# A minibinder for ribosomal RNA methyltransferase D

The target is ribosomal RNA small subunit methyltransferase D from *Caldisalinibacter kiritimatiensis*, and the sequence used here may cover only one domain of it. The site centres on two β-strands and takes in the helices and loops around them.

Target sequence: MGIEFLSRGAKQCYFVDSSQVSINTIKENLIKTKLNEQATVIKNNVLNVINKLQLNNVEFDYIFMDPPYKKRLEVDTLEKIYESNILRENGTIIVEHDTKTELDEKILGLELVDYRKYGRTSISFYRIGDV

Starting minibinder, 88 residues: NKPTKKELESFLASLKAIAGMIAVLEAIGDPKIEKGVKEVKEKHDSVSDSVEELSSEEVKKAIEYLMSQLRFFFQQLPSSTPILWIFH

Co-folded model of the target and the binder:
């Protein structure tokens, strides 16, 4: 997991998970790596969190998604991110997903700009495309 | 000498994580590290393309090298980039 390396390059890292067990693990890892002061850890449904981030005018250069390997949830989250304007115009969404899940090349205004397969999991990269 | 099936799964997971870190560094576009990031990306692509043909030791050493370079690059960055991690 690259959480330690990525968080060292940023002052504001938000971590969202709906599971208390996952939240506890994230917090423990942040303390072990001494990054806990740079992080905001949120236990809530991801769509609700995106709504709150939009209301607070929070925008991100990078959004990482580690979804539960169901296409509907991945697409719903990507659509929500786009509609909520929480991704900066030059930002990138990095989606880890099951290789068997084929994500569309375009999802609303998001466009697939790269795809890499790593065995049973793949990474898809989305950016805001042209108007 | 080639990776076992279990070793290959572990190597692919590491290479996937490295790809994500490279993507972040590329999008940041800091001129101080831009050339180094490009070189790491080229090495990462080469290793990823050959992971099944290289020996386990060669892949391990390559992953250690890539992680070391990425650690160094992230330490060079100013702390100003907002990131959101969504775990399901």
């Amino acid at each position: 997991m690259g959480i330690e390396f990525l968080s060292r390059g940023a002052k504001q890292c938000y971590f969202v998970d709906s599971s208390q067990v996952s939240i506890n693990t994230i917090k423990e890892n942040l303390i072990k790596t001494k990054l806990n002061e740079q992080a905001t850890v949120i236990k809530n449904n991801v769509l609700n969190v995106i709504n709150k981030l939009q209301l607070n005018n929070v925008e991100f250069d990078y959004i990482f998604m580690d979804p539960p390997y169901k296409k509907r949830l991945e697409v719903d989250t990507l659509e929500k991110i786009y509609e909520s304007n929480i991704l900066r115009e030059n930002g990138t969404i990095i989606v880890e997903h099951d290789t068997k899940t084929e994500l569309d090349e375009k999802i609303l205004g998001l466009e697939l700009v790269d795809y890499r397969k790593y065995g049973r999991t793949s990474i898809s990269f989305y950016r805001i495309g042209d108007v | 000498n080639k990776p076992t099936k279990k070793e290959l799964e572990s190597f692919l997971a590491s290479l996937k994580a490295i790809a994500g870190m490279i993507a972040v560094l590329e999008a940041i576009g800091d001129p101080k590290i831009e050339k180094g990031v490009k070189e790491v990306k080229e090495k990462h692509d080469s290793v990823s393309d050959s992971v099944e043909e290289l020996s386990s030791e060669e892949v391990k050493k390559a992953i250690e090298y890539l992680m070391s370079q990425l650690r160094f690059f992230f330490q060079q960055l100013p702390s100003s980039t907002p990131i959101l991690w969504i775990f399901h």

Every structure and every effect on binding described here is computed, not measured. Each mutant is made from the best design so far, called the template, and compared with it.

In the starting complex, binder residues 82–87 form a strand that hydrogen-bonds to the backbone of target Q12–V16 along one edge and target D61–D66 along the other. Binder helix 1 reaches from target Y118 to Y62, and helix 3 rests against target F5.

## The helices and the paired strand

Upon the V24L mutation, the complex is predicted to form less readily. In the template, V24 of helix 1 nestles against target L6, Y62 and F64, and its backbone hydrogen-bonds to that tyrosine. The mutant cannot be placed reliably on the target, so it is only an inference that the longer leucine crowds this hydrophobic patch. Valine stays.

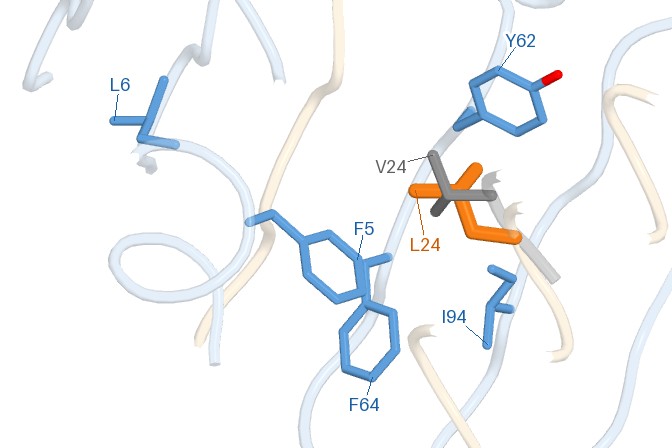
Binder V24L near target L6, Y62 and F64, with the old side chain in gray, the new one in orange and target residues in blue. Dashes in these pictures mark polar contacts in a single prediction; a bond that most other predictions lack is treated as absent in the text.

When L84M is introduced into the template, predicted binding holds steady. The strand's L84 lies among target Y14, L53, F60 and I63. Methionine keeps these neighbours and the backbone pairing and also reaches target V16, while binder S79 loses touch with target K11. The pocket appears to accept either long hydrophobic side chain, and the template keeps leucine.

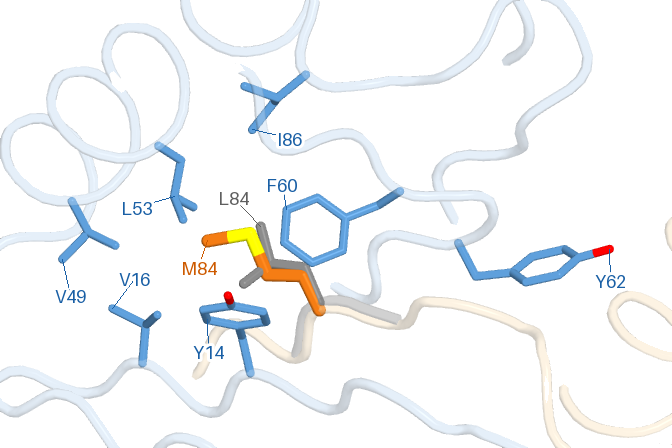
Binder L84M among target Y14, V16, L53 and F60.

With L15A, binding is expected to decrease relative to the template. L15 of helix 1 leans on the ring of target Y118, and the alanine mutant has no dependable modelled position. Trimming the side chain may remove hydrophobic surface needed at this contact or within the binder's own fold. The mutation is dropped.

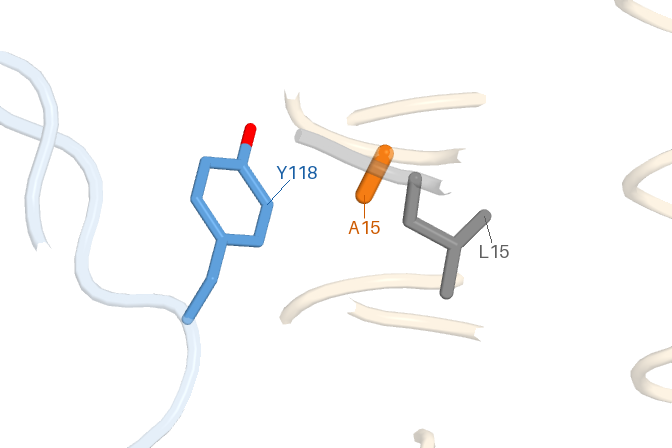
Binder L15A beside target Y118.

In this binder, M67I does not appreciably alter predicted binding. M67 of helix 3 lies against target F5, which the shorter, branched isoleucine only grazes. Close packing there seems to contribute little, and methionine remains.

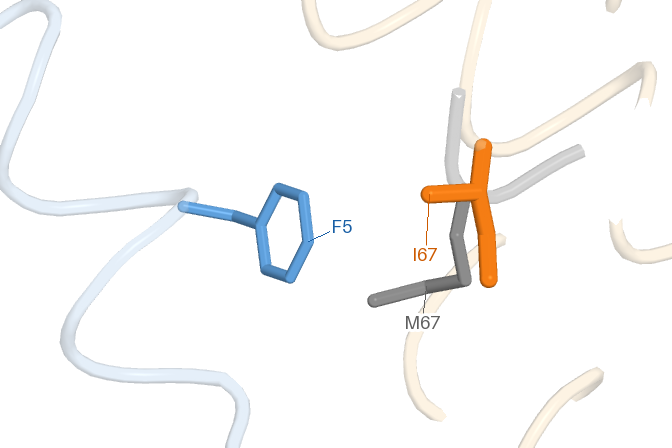
Binder M67I beside target F5.

S79I reads as a non-event for computed binding. In the loop before the binder's strand, serine touches target K11, whereas isoleucine settles against target G9 and A10. Binder F74 also parts from target F5. The exchange of peripheral contacts apparently balances out, and it is not carried forward.

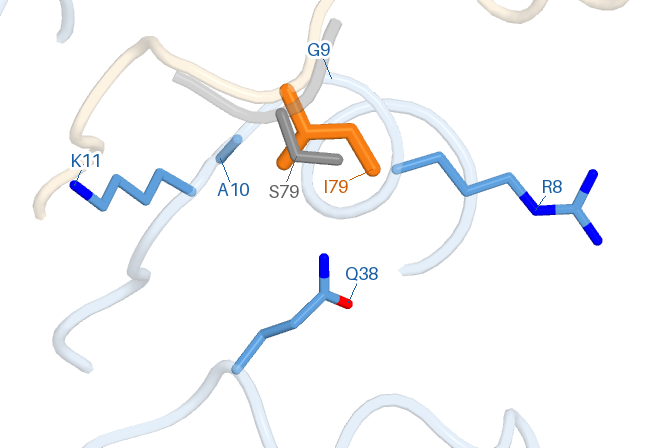
Binder S79I near target G9, A10 and K11.

Upon the K16Y mutation, the modelled complex forms about as readily. K16 of helix 1 makes a salt bridge with target E96, hydrogen-bonds to target T121 and touches target Y118 and I123. Tyrosine retains only packing against Y118 and T121.

Elsewhere, binder L12 and L15 leave target Y118, and binder V24 stops packing against target Y62. In return, binder A23 meets target I123 and binder E26 forms a salt bridge with target R116. The helix thus seems able to trade one set of contacts for another. Lysine is retained.

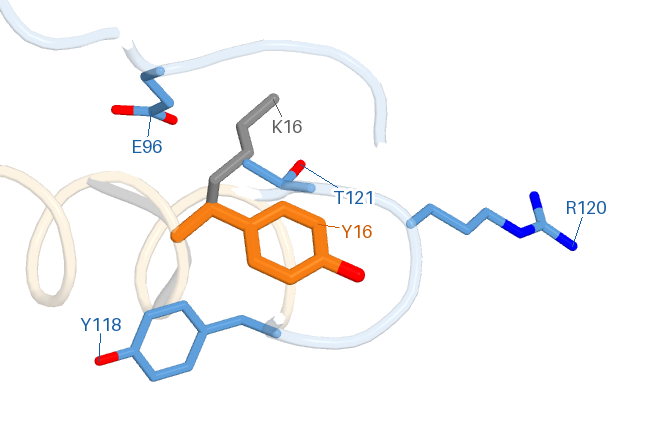
Binder K16Y near target E96, Y118 and T121, with the old binder laid onto the new pose.

## Pockets along the strand

When L84A is introduced, predicted binding declines, and the binder no longer takes up a well-defined position. Alanine is too short to fill the space that leucine occupies among target Y14, L53, F60 and I63. Together with the tolerance for methionine, this suggests that the pocket needs hydrophobic bulk more than one exact shape. Leucine stays.

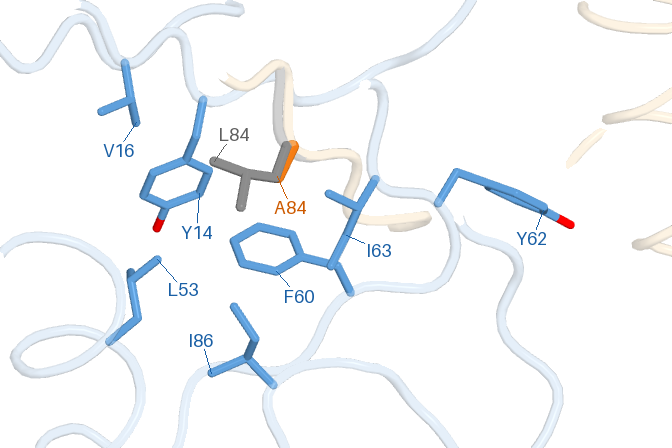
Binder L84A among target Y14, L53, F60 and I63.

For the I83Y mutant, binding is expected to fall below that of the template. I83 points from the opposite face of the strand toward target L6, A10, C13, Y62 and F64, while its backbone pairs with target Q12 and Y14. No trustworthy arrangement emerges for tyrosine, whose ring and hydroxyl may be too large and polar for this niche. Isoleucine is kept.

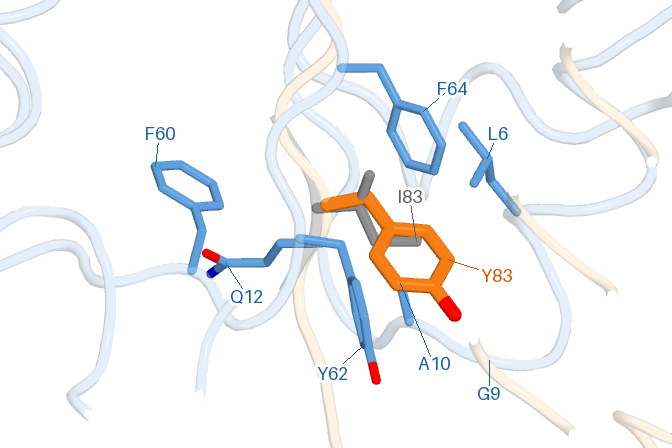
Binder I83Y among target L6, A10, Y62 and F64.

In this binder, W85F boosts predicted binding. Tryptophan, in the middle of the strand, contacts target L6, F15 and F64. Phenylalanine preserves these contacts and the backbone pairing with target Y14 and V16, and adds target I3 and C13. Farther along, binder F87 also reaches target I3, and the backbone of binder H88 hydrogen-bonds to target D66. The smaller ring plausibly lets the strand seat more closely. W85F joins the template.

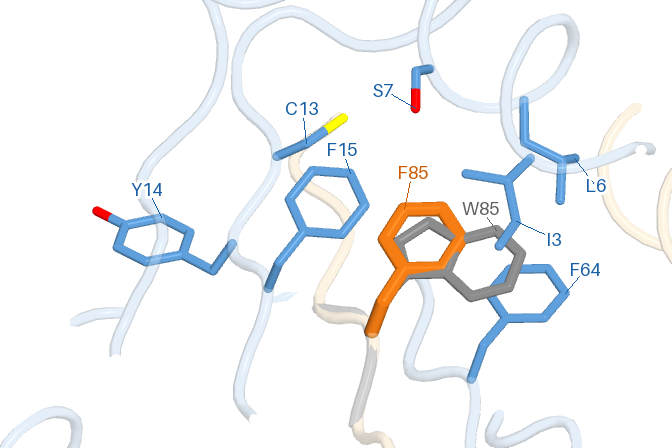
Binder W85F among target I3, L6, C13, F15 and F64.

## Helix 1 and the entrance to the strand

L12E amounts to a large loss for predicted binding. L12 of helix 1 rests on target Y118, and with glutamate the binder's placement becomes uncertain. A charge is costly to bury in hydrophobic surroundings. Since K16Y gives up the same contact without a net penalty, glutamate may do more than remove it, perhaps disturbing the packing of the binder's own helices. Leucine remains.

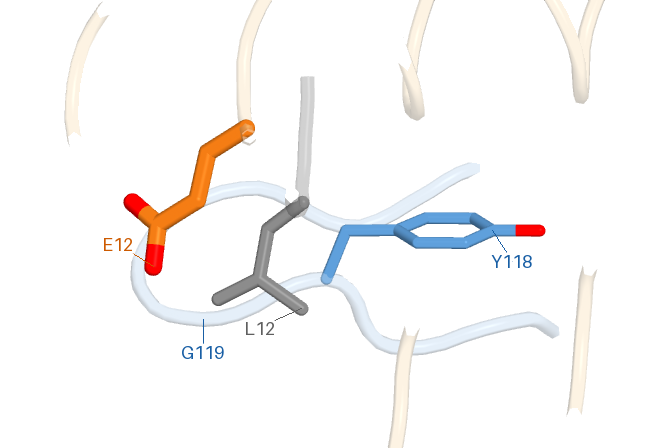
Binder L12E near target Y118 and G119.

Upon the T81H mutation, the complex is expected to form about as readily. T81, just ahead of the strand, pairs with the backbone of target K11 and touches target D61 and Y62. Histidine does the same and adds a hydrogen bond to D61, which may only repay the cost of displacing water. The template is unchanged.

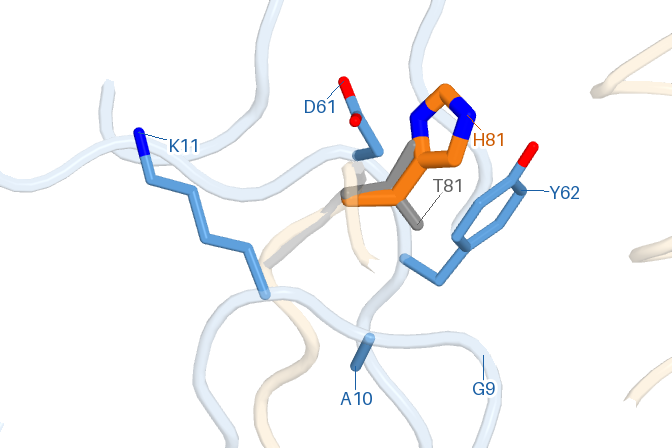
Binder T81H near target K11, D61 and Y62.

When A27L is placed in the template, modelled binding declines. A27 of helix 1 sits against target Y62. Leucine keeps that contact, reaches target D61 and gains a backbone hydrogen bond to Y62, but binder H88 loses its backbone bond to target D66. The added bulk may ease the binder out of its best fit, so extra local contacts need not help. Alanine is retained.

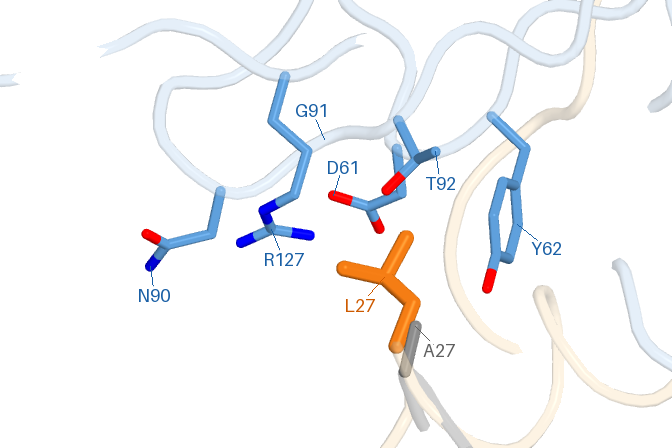
Binder A27L near target D61, Y62, T92 and R127.

Once P82S is made, binding is expected to increase greatly relative to the template. Proline, at the start of the strand, touches target F60 and R88 and pairs with the backbone of target D61. Serine gives up R88 but keeps the rest, and its hydroxyl hydrogen-bonds to the backbone of target E59 and D61. Its own backbone makes a further bond to D61 and pairs with target Y62. Proline has neither a hydroxyl nor a backbone NH to offer this polar loop.

The binder also shifts on the target. Its L12 and L15 leave target Y118, and its K16 no longer lies against target E96. Instead, binder A13 meets target T25, binder S14 hydrogen-bonds to target N29, and binder A23 touches target F64. Both the local bonds and the new seating of helix 1 may contribute. P82S joins W85F in the template.

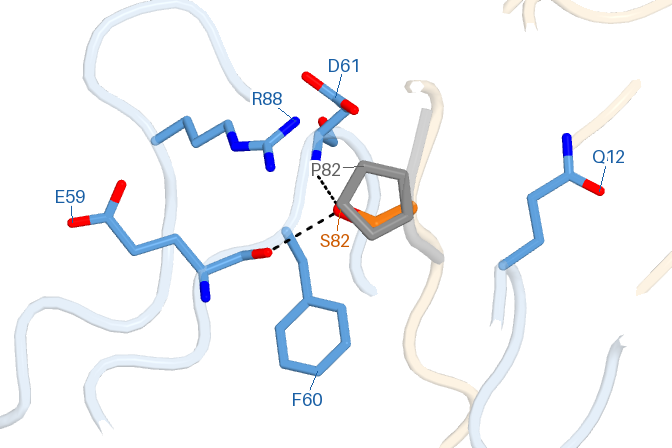
Binder P82S near target E59, F60, D61 and R88.

## Helix 3, the connecting loop and the strand

In this template, M67L leaves predicted binding about where it is. Since the shift, M67 lies against target N29 and T33, and leucine does likewise. Binder A27 regains target Y62, while binder R71 meets target T33 but approaches the like charge of target K34. Position 67 again seems tolerant of similar hydrophobic residues, and methionine stays.

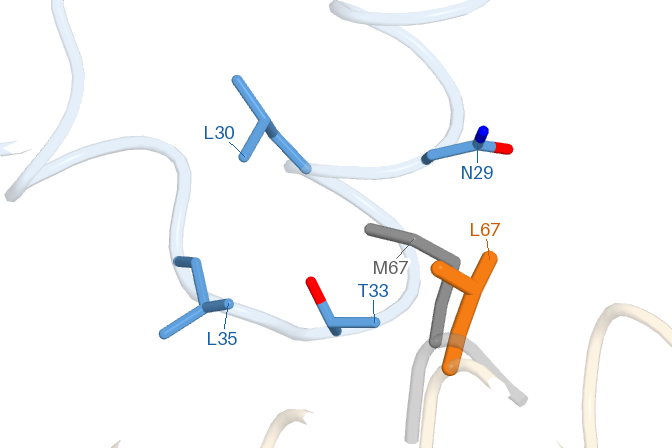
Binder M67L near target N29, L30, T33 and L35.

E64P comes out as neutral for computed binding. E64 of helix 3 forms a salt bridge with target K32, whereas proline has no persistent partner on the target. An exposed ion pair is often worth little, although the contacts do not explain why the helix tolerates proline. The mutation is not adopted.

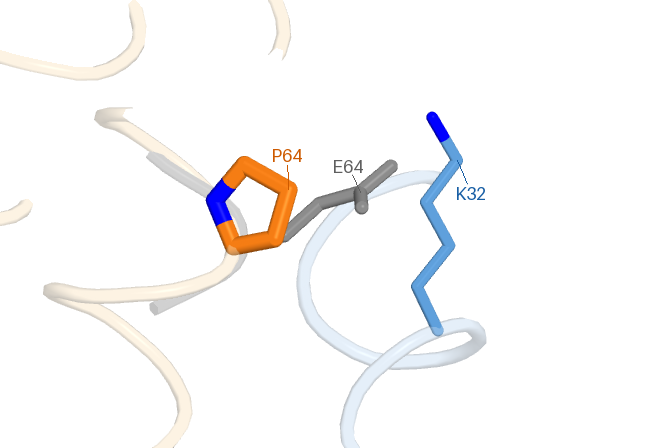
Binder E64P beside target K32.

Upon the L77S mutation, the complex is predicted to form far less readily. Neither residue makes a lasting target contact from this position in the loop between helix 3 and the strand, yet the binder moves. Binder A13, S14 and A23 lose their new partners, binder L12 and L15 return to target Y118, and binder K16 returns to target E96. Leucine may support the newer arrangement through hydrophobic packing within the binder, and it is kept.

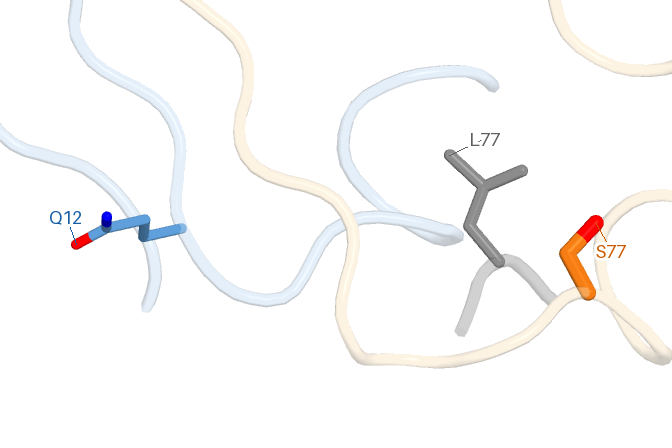
Binder L77S with target Q12.

When I86L is introduced into the template, predicted binding improves. The strand's isoleucine contacts target V46 and M65. Leucine holds these, preserves the backbone pairing with target F64 and D66, and extends to target V16, I50 and I63. The two residues are the same size, but leucine branches farther from the backbone, which seems to suit the pocket's depth. Binder A27 and R71 gain the same contacts as in the neutral M67L mutant, making the pocket the likelier source of the gain. I86L is carried forward.

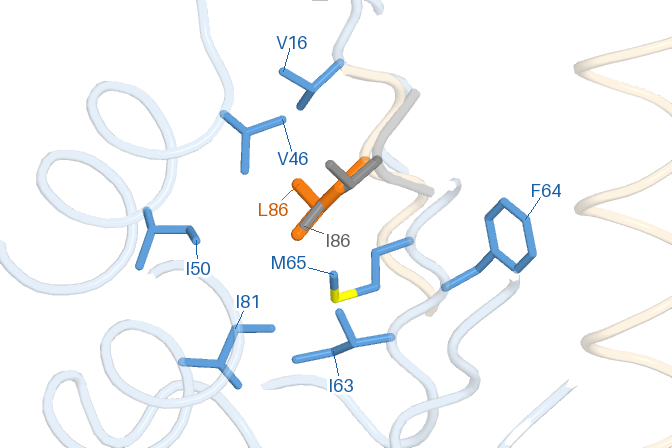
Binder I86L among target V16, V46, I50, I63 and M65.

## What the target asks of a binder

The best design overall is P82S+W85F+I86L. Its interface is modelled with confidence, and it is predicted to bind far better than the starting design.

Final sequence: NKPTKKELESFLASLKAIAGMIAVLEAIGDPKIEKGVKEVKEKHDSVSDSVEELSSEEVKKAIEYLMSQLRFFFQQLPSSTSILFLFH

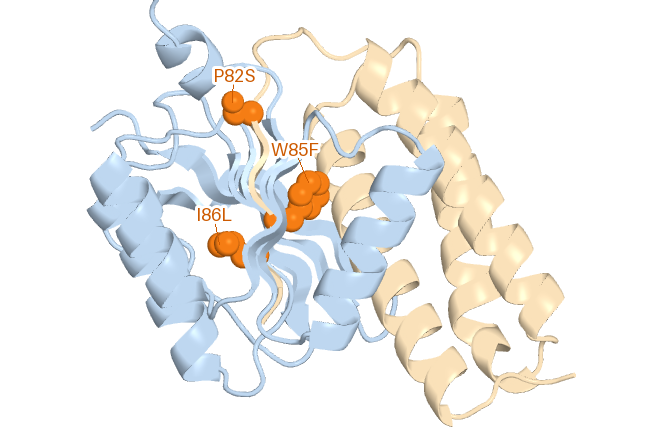
The whole final complex, with the target in pale blue, the binder in pale orange and the side chains of P82S+W85F+I86L as orange spheres.

The predictions favor an interface carried by binder strand 82–87, paired with the target along both edges. At its entrance they prefer serine to proline, probably for its hydrogen bonds to the loop around target D61. On one face, position 84 suits leucine or methionine against target Y14, L53, F60 and I63, and position 86 suits leucine over isoleucine near target V46, I50 and M65. On the other face, isoleucine at 83 and phenylalanine at 85 fare better than larger aromatic residues. Binder F87 and H88 extend the interface around target D66, though neither is varied.

Beyond the strand, the predictions favor compact V24 and A27 against target Y62, and leucine at binder positions 12, 15 and 77, even though these leucines have no steady target contact in the final complex. They disfavor alanine at 15 or 84, added bulk at 24, 27 or 83, and above all glutamate at 12 or serine at 77. The mutations tried at binder positions 16, 64, 67, 79 and 81 change contacts while leaving predicted binding much the same.